The starting design was a 64-residue helical minibinder set against Csf3, a bacterial type IV CRISPR-associated protein. All structures and binding effects described here came from computation, not from measurements at the bench.

Target: MEPLRIEWQLSGPWCPPHGGIHLDGLIAWAVKEEALRSASSDTHAIDYETIISDLPFEKHESPEGWCWKASKLEVLGYQGQERRYLTAKTPVVDMALAIGRRVVEEKGGSTIDTVRGLGKNAALYYTLEHAQGFQAFCIGDHDALSELLEEIQAIGVKTRLGHGSLRPYDDGRLFRISIDEAAHEKWKRRNAPERLIEDMFPIVGSIQPPYWKPTGYCWAPF

Starting design: SAEKEWMRNMAEIYQDIVMAHERNPLTRDDLERLVREGMEKRGLKSEEDFERFLKHLRKKLFRE

In silico complex, binder last:
Amino acid sequence: MEPLRIEWQLSGPWCPPHGGIHLDGLIAWAVKEEALRSASSDTHAIDYETIISDLPFEKHESPEGWCWKASKLEVLGYQGQERRYLTAKTPVVDMALAIGRRVVEEKGGSTIDTVRGLGKNAALYYTLEHAQGFQAFCIGDHDALSELLEEIQAIGVKTRLGHGSLRPYDDGRLFRISIDEAAHEKWKRRNAPERLIEDMFPIVGSIQPPYWKPTGYCWAPF
Amino acid sequence: SAEKEWMRNMAEIYQDIVMAHERNPLTRDDLERLVREGMEKRGLKSEEDFERFLKHLRKKLFRE
């Protein structure tokens, strides 16, 4: 287990989930995808709770609960946001993808679990964010993480619409991973069972994958 | 305890505001009003808590 920094580049805008994306949630998704490929004939037999119970991160334990030592993804080179509205001319299939299947891809926030109010005279929209990329920090197994990171081609919600696609580095990889001693402090920038840093705020959320199923109250960074 | 009750109240206000914003984008004035109303409904009177909560939500919703 080493202090690690992981980074990605975006090739275009991405759709941020409410609550952001946790690195351990992203890695749990990668573990699931690898298991799906390996179990080509019987995907219903996969026990996802067991598969994601042993991620390649160090644990942080406390009397109030435990979490993985893996931060949220931090946006790099933020450039702005735009809204895209769904109209009466929007095809039903595209509207369904934007609303009812928000949790199809890796889901980093509790709000993508809800479609409450979307079918009632409300304007339907989603946010596209323009940025250069992401970084995240963890205490983890470098080689295990490097293998799992190969599974990740896009980050965010609505990736089936082409959003959140990653741009390759010169070596053809979609990520960089390096030892970074700052990870000893920066992994704490996450939902947590206790105040890990001075400025934290209570939310309804999760402290472990899956993050789309909020389990109670926890602390979140500002 | 009092801390757990405060934590629950603030988290519920946060959840309500986020869901309203997803349904229809809030203005910054809407956000300030909804934070104030949510705290008043629950008997929360701290101006310091109001300012911290509003700052947090502006950062989350508007990237301020």

The binder's first helix lay across strands of the target, with Trp6, Met7, Met10 and Ala11 on a patch formed by target Phe201, Pro202, Ile203, Tyr217, Cys218 and Trp219. Its third helix covered target Phe201 and Phe222, flanked by salt bridges from binder Arg52 and Arg63 to target Asp199 and Glu129, respectively. Binder His21 and Pro25 reached target Tyr125. Every change below was made in the binder and judged against the incumbent, the best design up to then.

## Mutant 1: positions 15, 23 and 52

Gln15Ala/Arg23Tyr/Arg52Lys was a poorer predicted binder than the start, and could not be placed reliably on the target. Gln15 and Arg23 had only grazed the surface, whereas Arg52 had paired with target Asp199 and leaned on Phe222. Lysine keeps the charge but lacks the flat guanidinium group, a possible cost that could not be separated from the other changes.

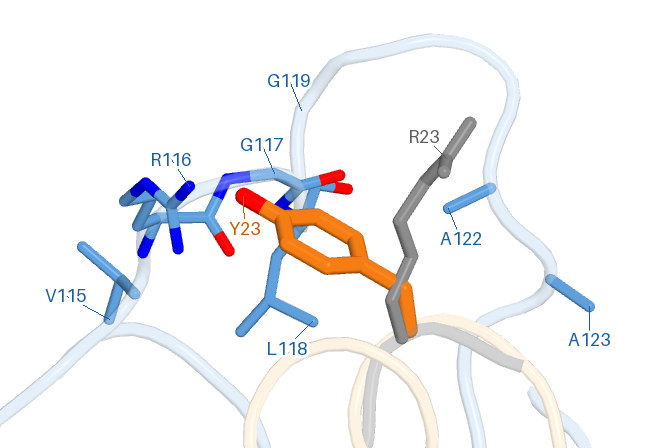
Arg23Tyr laid onto the earlier pose near target Ala122 and Ala123, with the old side chain gray, the new one orange and target residues blue. Throughout, dashed lines are the polar contacts of just the one model drawn; the description keeps to bonds found in a majority of the models.

## Mutant 2: positions 3, 23 and 26

The calculation disfavored Glu3Ile/Arg23Tyr/Leu26Ile, which also had no dependable pose. Glu3 had brushed target Arg195 and Trp219, Arg23 was peripheral, and Leu26 had no stable contact, so the interface offered little explanation. Both mutants so far shared Arg23Tyr, but neither isolated it.

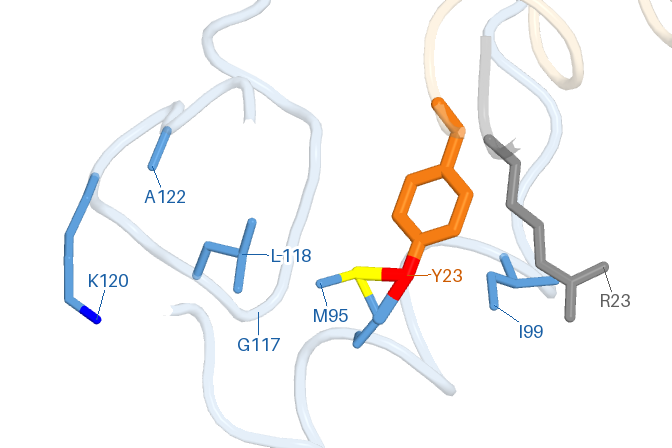
Arg23Tyr with target Met95, Ile99, Leu118 and Lys120.

## Mutant 3: position 22

Glu22Phe left predicted binding about level. The glutamate had skimmed target His18, Arg102 and Tyr125; the new ring rested on target Ile99, as did binder Met19. This extra hydrophobic contact brought no net gain, and the start remained the incumbent.

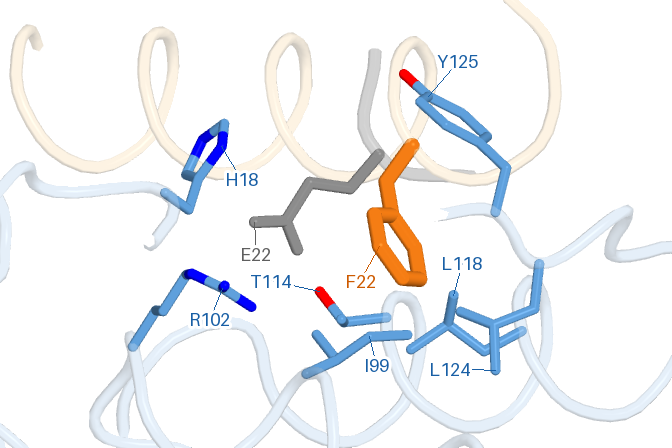
Glu22Phe among target His18, Ile99, Arg102 and Tyr125.

## Mutant 4: positions 8 and 14

Arg8His/Tyr14Asn was expected to be a much stronger binder and became the incumbent. His8 lay against target Tyr217, as the arginine had. Tyr14 had rested on target Ile203, while the shorter Asn14 hydrogen-bonded to the backbone of Pro202.

The pose shifted: binder Met10 and Ala11 gained contact with target Pro202, Glu12 settled onto Tyr217, and Lys60 moved away from the like charge of target Lys72. A smaller, polar residue at 14 may have let the helix seat better, though the credit belonged to the pair.

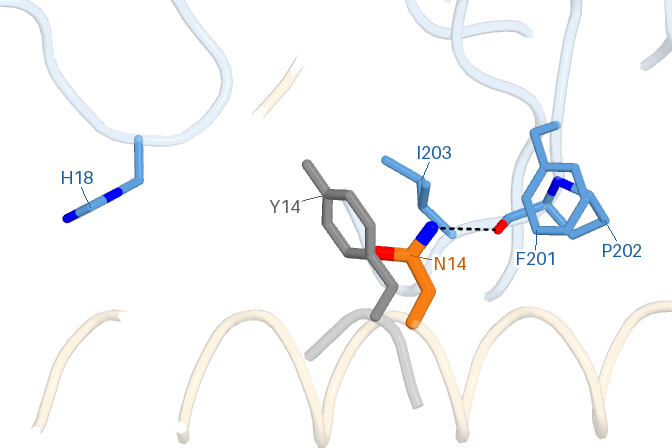
Tyr14Asn beside target Phe201, Pro202 and Ile203.

## Mutant 5: position 11

Ala11Gly was computed to be strongly unfavorable, and no convincing pose emerged. The alanine methyl had nestled among target Pro202, Ile203 and Tyr217. Glycine probably left that space empty while also loosening the helix.

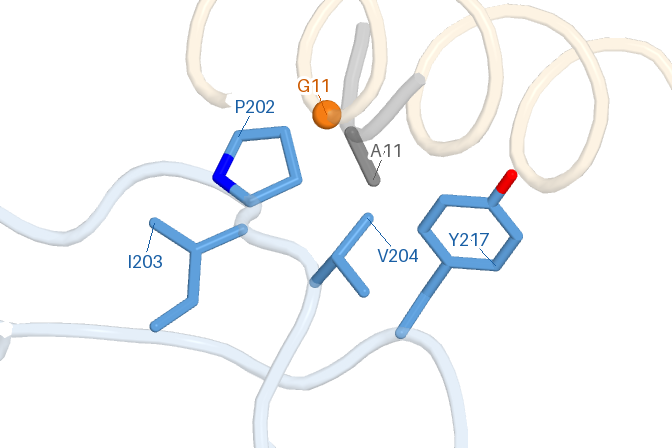
Ala11Gly facing target Pro202, Ile203, Val204 and Tyr217.

## Mutant 6: positions 23, 25 and 59

Arg23Tyr/Pro25Arg/Lys59Tyr was a far poorer predicted binder. Arg25 kept the proline's contacts with target Arg83 and Tyr125 and added a hydrogen bond to Tyr85, but put a positive charge beside Arg83. Neither new tyrosine held a contact, whereas Lys59 had lain on target Phe222. In the shifted pose, binder Lys55 also left Phe222, although Arg52 gained a salt bridge to Asp199. Repulsion and lost packing were both plausible causes.

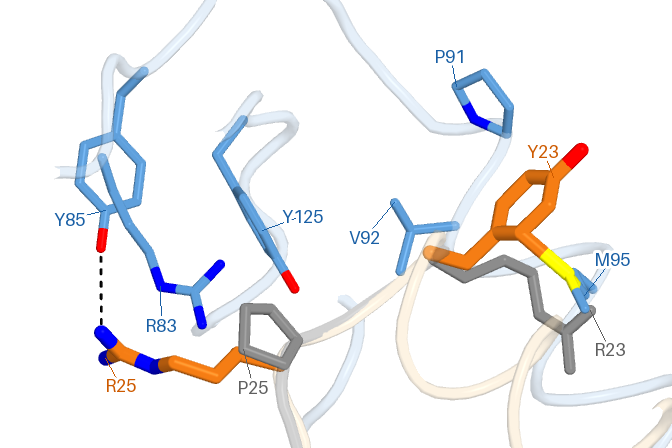
Arg23Tyr and Pro25Arg near target Arg83, Tyr85 and Tyr125, with the old binder laid onto the new pose.

## Mutant 7: position 8

His8Leu alone was heavily disfavored by the calculation. Leucine still touched target Tyr217, but binder Glu12 stopped packing against that ring. This small difference hardly explained so large a drop. Tyr217 may prefer a flat, polar partner, as histidine and arginine both are.

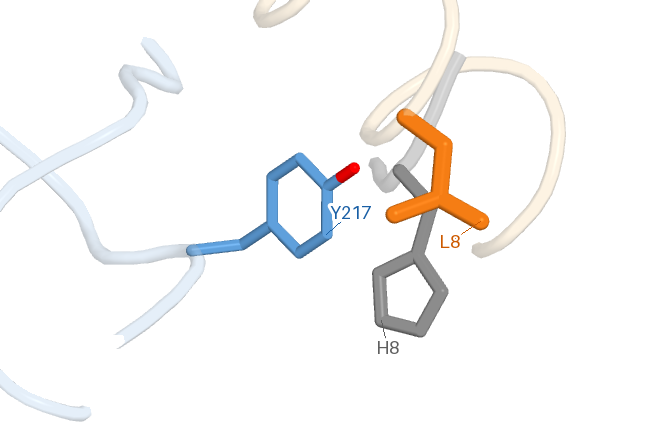
His8Leu against target Tyr217.

## Mutant 8: positions 6, 8 and 60

Trp6Val/His8Leu/Lys60Tyr was expected to be a much weaker binder. Valine lost the tryptophan's contact with target Pro202, while Leu8 stayed on Tyr217. Lys60 had scarcely reached target Ile203; Tyr60 lay on target His18 and Gly19, hydrogen-bonding to the latter's backbone. Binder Asn14 also met target Phe201. Since His8Leu was so costly alone, the other two changes could not be judged.

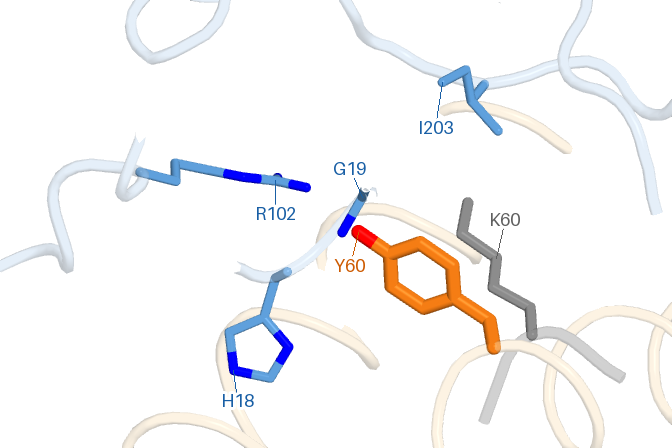
Lys60Tyr with target His18, Gly19, Arg102 and Ile203.

## Mutant 9: position 7

Met7Ala was computed to be unfavorable. Methionine had spanned target Pro202, Tyr217, Cys218 and Trp219, but alanine reached only Pro202 and Trp219. The lost packing apparently outweighed relief of a like-charge approach between binder Arg52 and target Arg195.

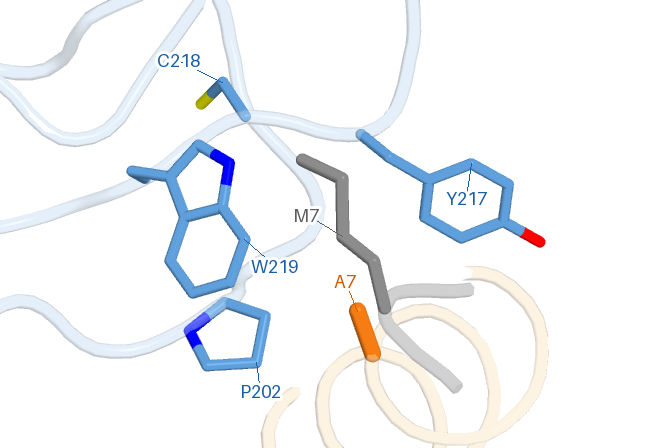
Met7Ala over target Pro202, Tyr217, Cys218 and Trp219.

## Mutant 10: position 11

Ala11Pro gave a much poorer predicted binder, with no trustworthy placement. Proline lacks the amide hydrogen needed within a helix, and probably distorted the very turn where alanine had met target Pro202, Ile203 and Tyr217.

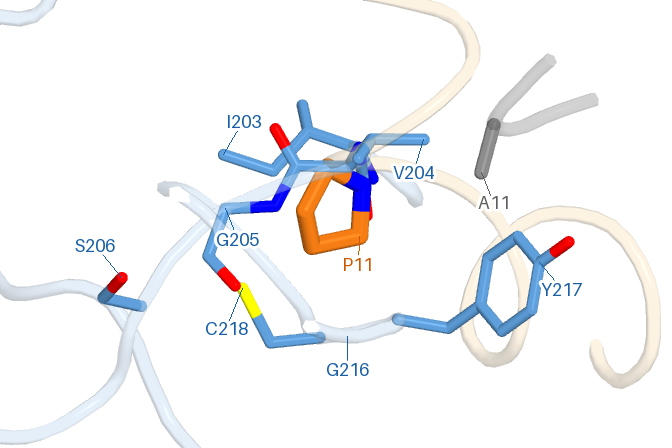
Ala11Pro laid onto the earlier pose near target Ile203, Val204 and Tyr217.

## Mutant 11: positions 14 and 53

The calculation strongly disfavored Asn14Thr/Phe53Tyr. Threonine only grazed target Pro202 and Ile203, losing the asparagine's backbone hydrogen bond. Tyr53 stayed on target Phe201, like the phenylalanine, but the pose moved and binder Arg52 and Lys55 came off target Phe222. The missing hydrogen bond was a likely contributor, though the added hydroxyl at 53 could also have mattered.

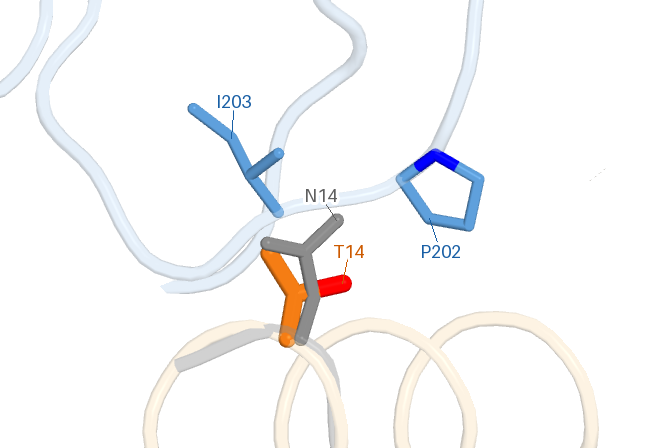
Asn14Thr by target Pro202 and Ile203, with the old binder laid onto the new pose.

## Mutant 12: positions 4 and 56

Lys4Asn/His56Val was expected to be a weaker binder. Asn4 gave up the lysine's salt bridge to target Glu64. Val56 still touched target Phe201 and Phe222, but had no ring to offer them and is less suited to a helix. Binder Lys55 also lost Phe222. Either change could have been responsible.

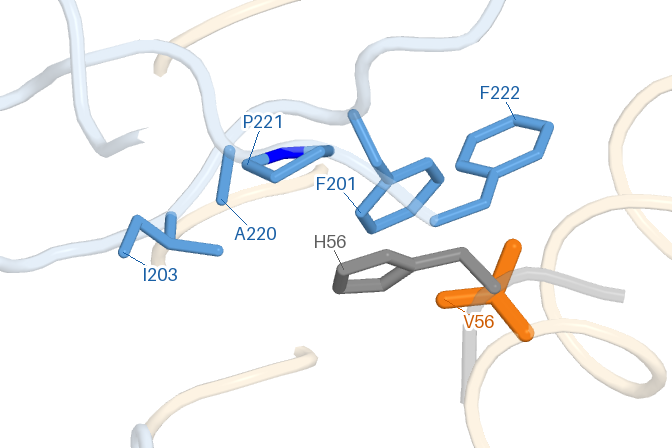
His56Val near target Phe201, Ile203 and Phe222.

## Mutant 13: position 12

Glu12Arg was favored by the calculation and became the incumbent. Both side chains packed against target Tyr217 and hydrogen-bonded to it, so the contacts alone did not account for the gain. A guanidinium group can interact well with an aromatic face, which may have given arginine the advantage.

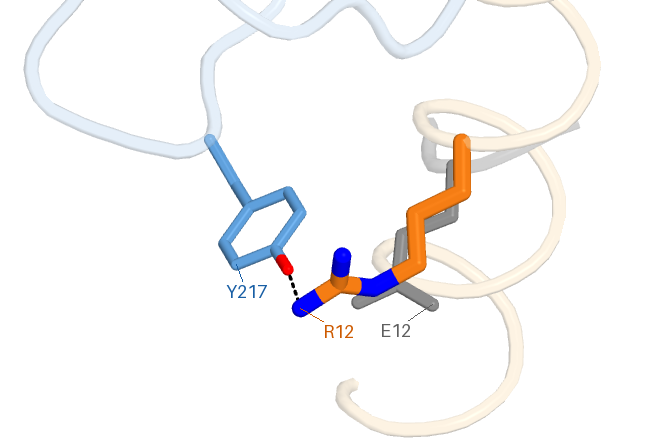
Glu12Arg beside target Tyr217.

## Mutant 14: positions 7 and 11

Met7Leu/Ala11Val was computed to be highly unfavorable and yielded no reliable pose. Methionine and alanine had shared target Pro202 and Tyr217 at the heart of the interface. Branched replacements may have crowded that close fit, although neither was tested alone.

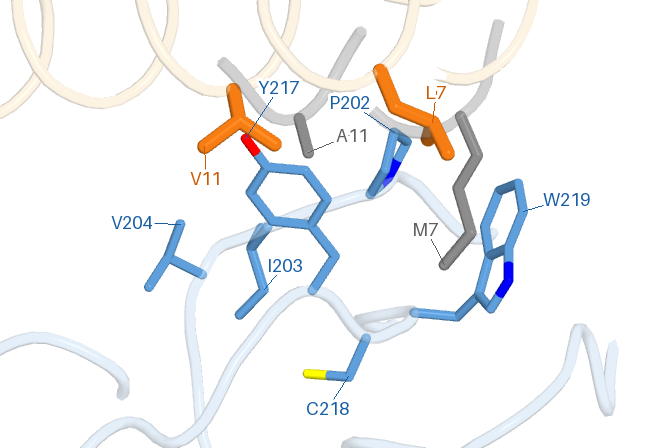
Met7Leu and Ala11Val with target Pro202, Ile203, Tyr217 and Trp219.

## Mutant 15: positions 20, 27 and 56

Ala20Met/Thr27Asp/His56Tyr was a better predicted binder and took over as incumbent. Positions 20 and 27 had no persistent target contact before or after. Tyr56 kept the histidine's partners, target Phe201 and Phe222, with a larger ring. Binder Arg52 regained its salt bridge to target Asp199, and Lys60 hydrogen-bonded to the backbone of target Pro221, at the price of nearing Lys72 again. Tyr56 was the most direct explanation, but the other changes could have helped through the binder's fold.

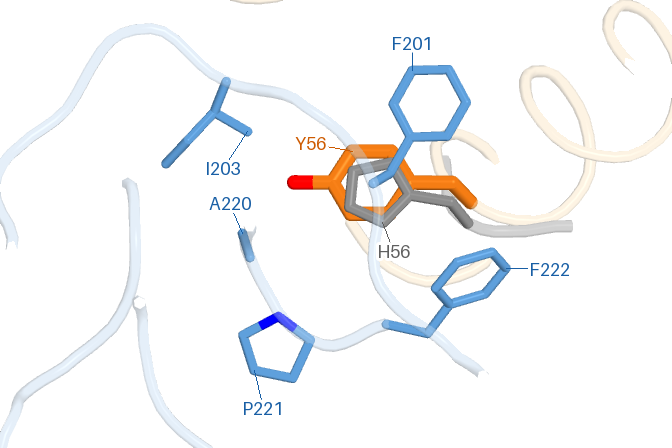
His56Tyr next to target Phe201, Pro221 and Phe222.

## Mutant 16: position 63

Arg63Gln was computed to be roughly neutral and was not kept. Glutamine lost the salt bridge to target Glu129, stayed on Tyr78 and picked up Gln81. Either the salt bridge was worth little or the new packing made up for it.

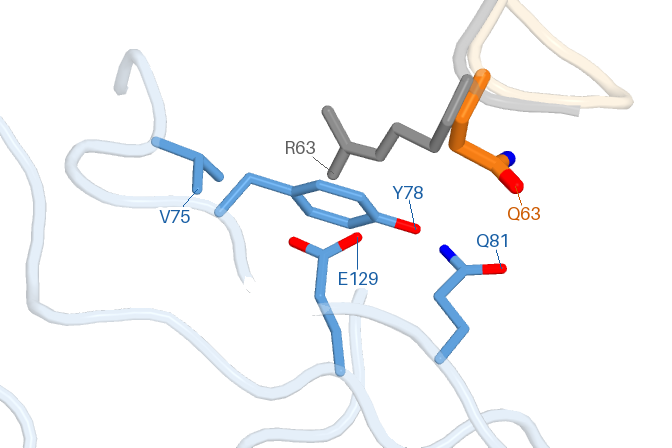
Arg63Gln among target Tyr78, Gln81 and Glu129.

## The final design and what the target asks for

The best design was mutant 15, carrying Arg8His/Glu12Arg/Tyr14Asn/Ala20Met/Thr27Asp/His56Tyr. It was expected to be a far stronger binder than the start, and its interface was modelled with confidence.

Final design: SAEKEWMHNMARINQDIVMMHERNPLDRDDLERLVREGMEKRGLKSEEDFERFLKYLRKKLFRE

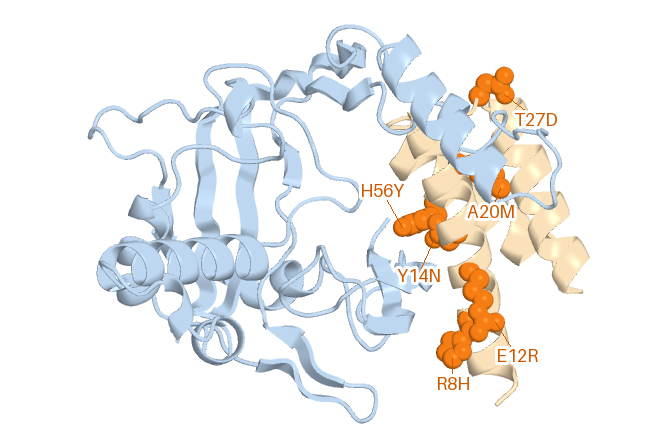
The whole final complex, with the target pale blue, the binder pale orange and side chains that differ from the start as orange spheres.

The predictions favored a first helix seated closely on target Pro202, Ile203 and Tyr217. That meant alanine at binder position 11, a long, flexible methionine at 7, and histidine at 8 with arginine at 12 against Tyr217. Asparagine at 14, reaching the Pro202 backbone, was favored in company with His8. On the third helix, the preferred design set aromatic rings at 53 and 56 on target Phe201, with Tyr56, Lys55 and Lys59 on Phe222 and Arg52 paired with Asp199. Binder positions 22 and 63 tolerated the changes tried.

The clearest things to avoid in these predictions were glycine or proline at 11, leucine at 8 and alanine at 7. Branched residues at 7 and 11, threonine at 14, valine at 56, tyrosine at 23 and a positive charge facing target Arg83 were also suspect, but were seen only in combination with other changes.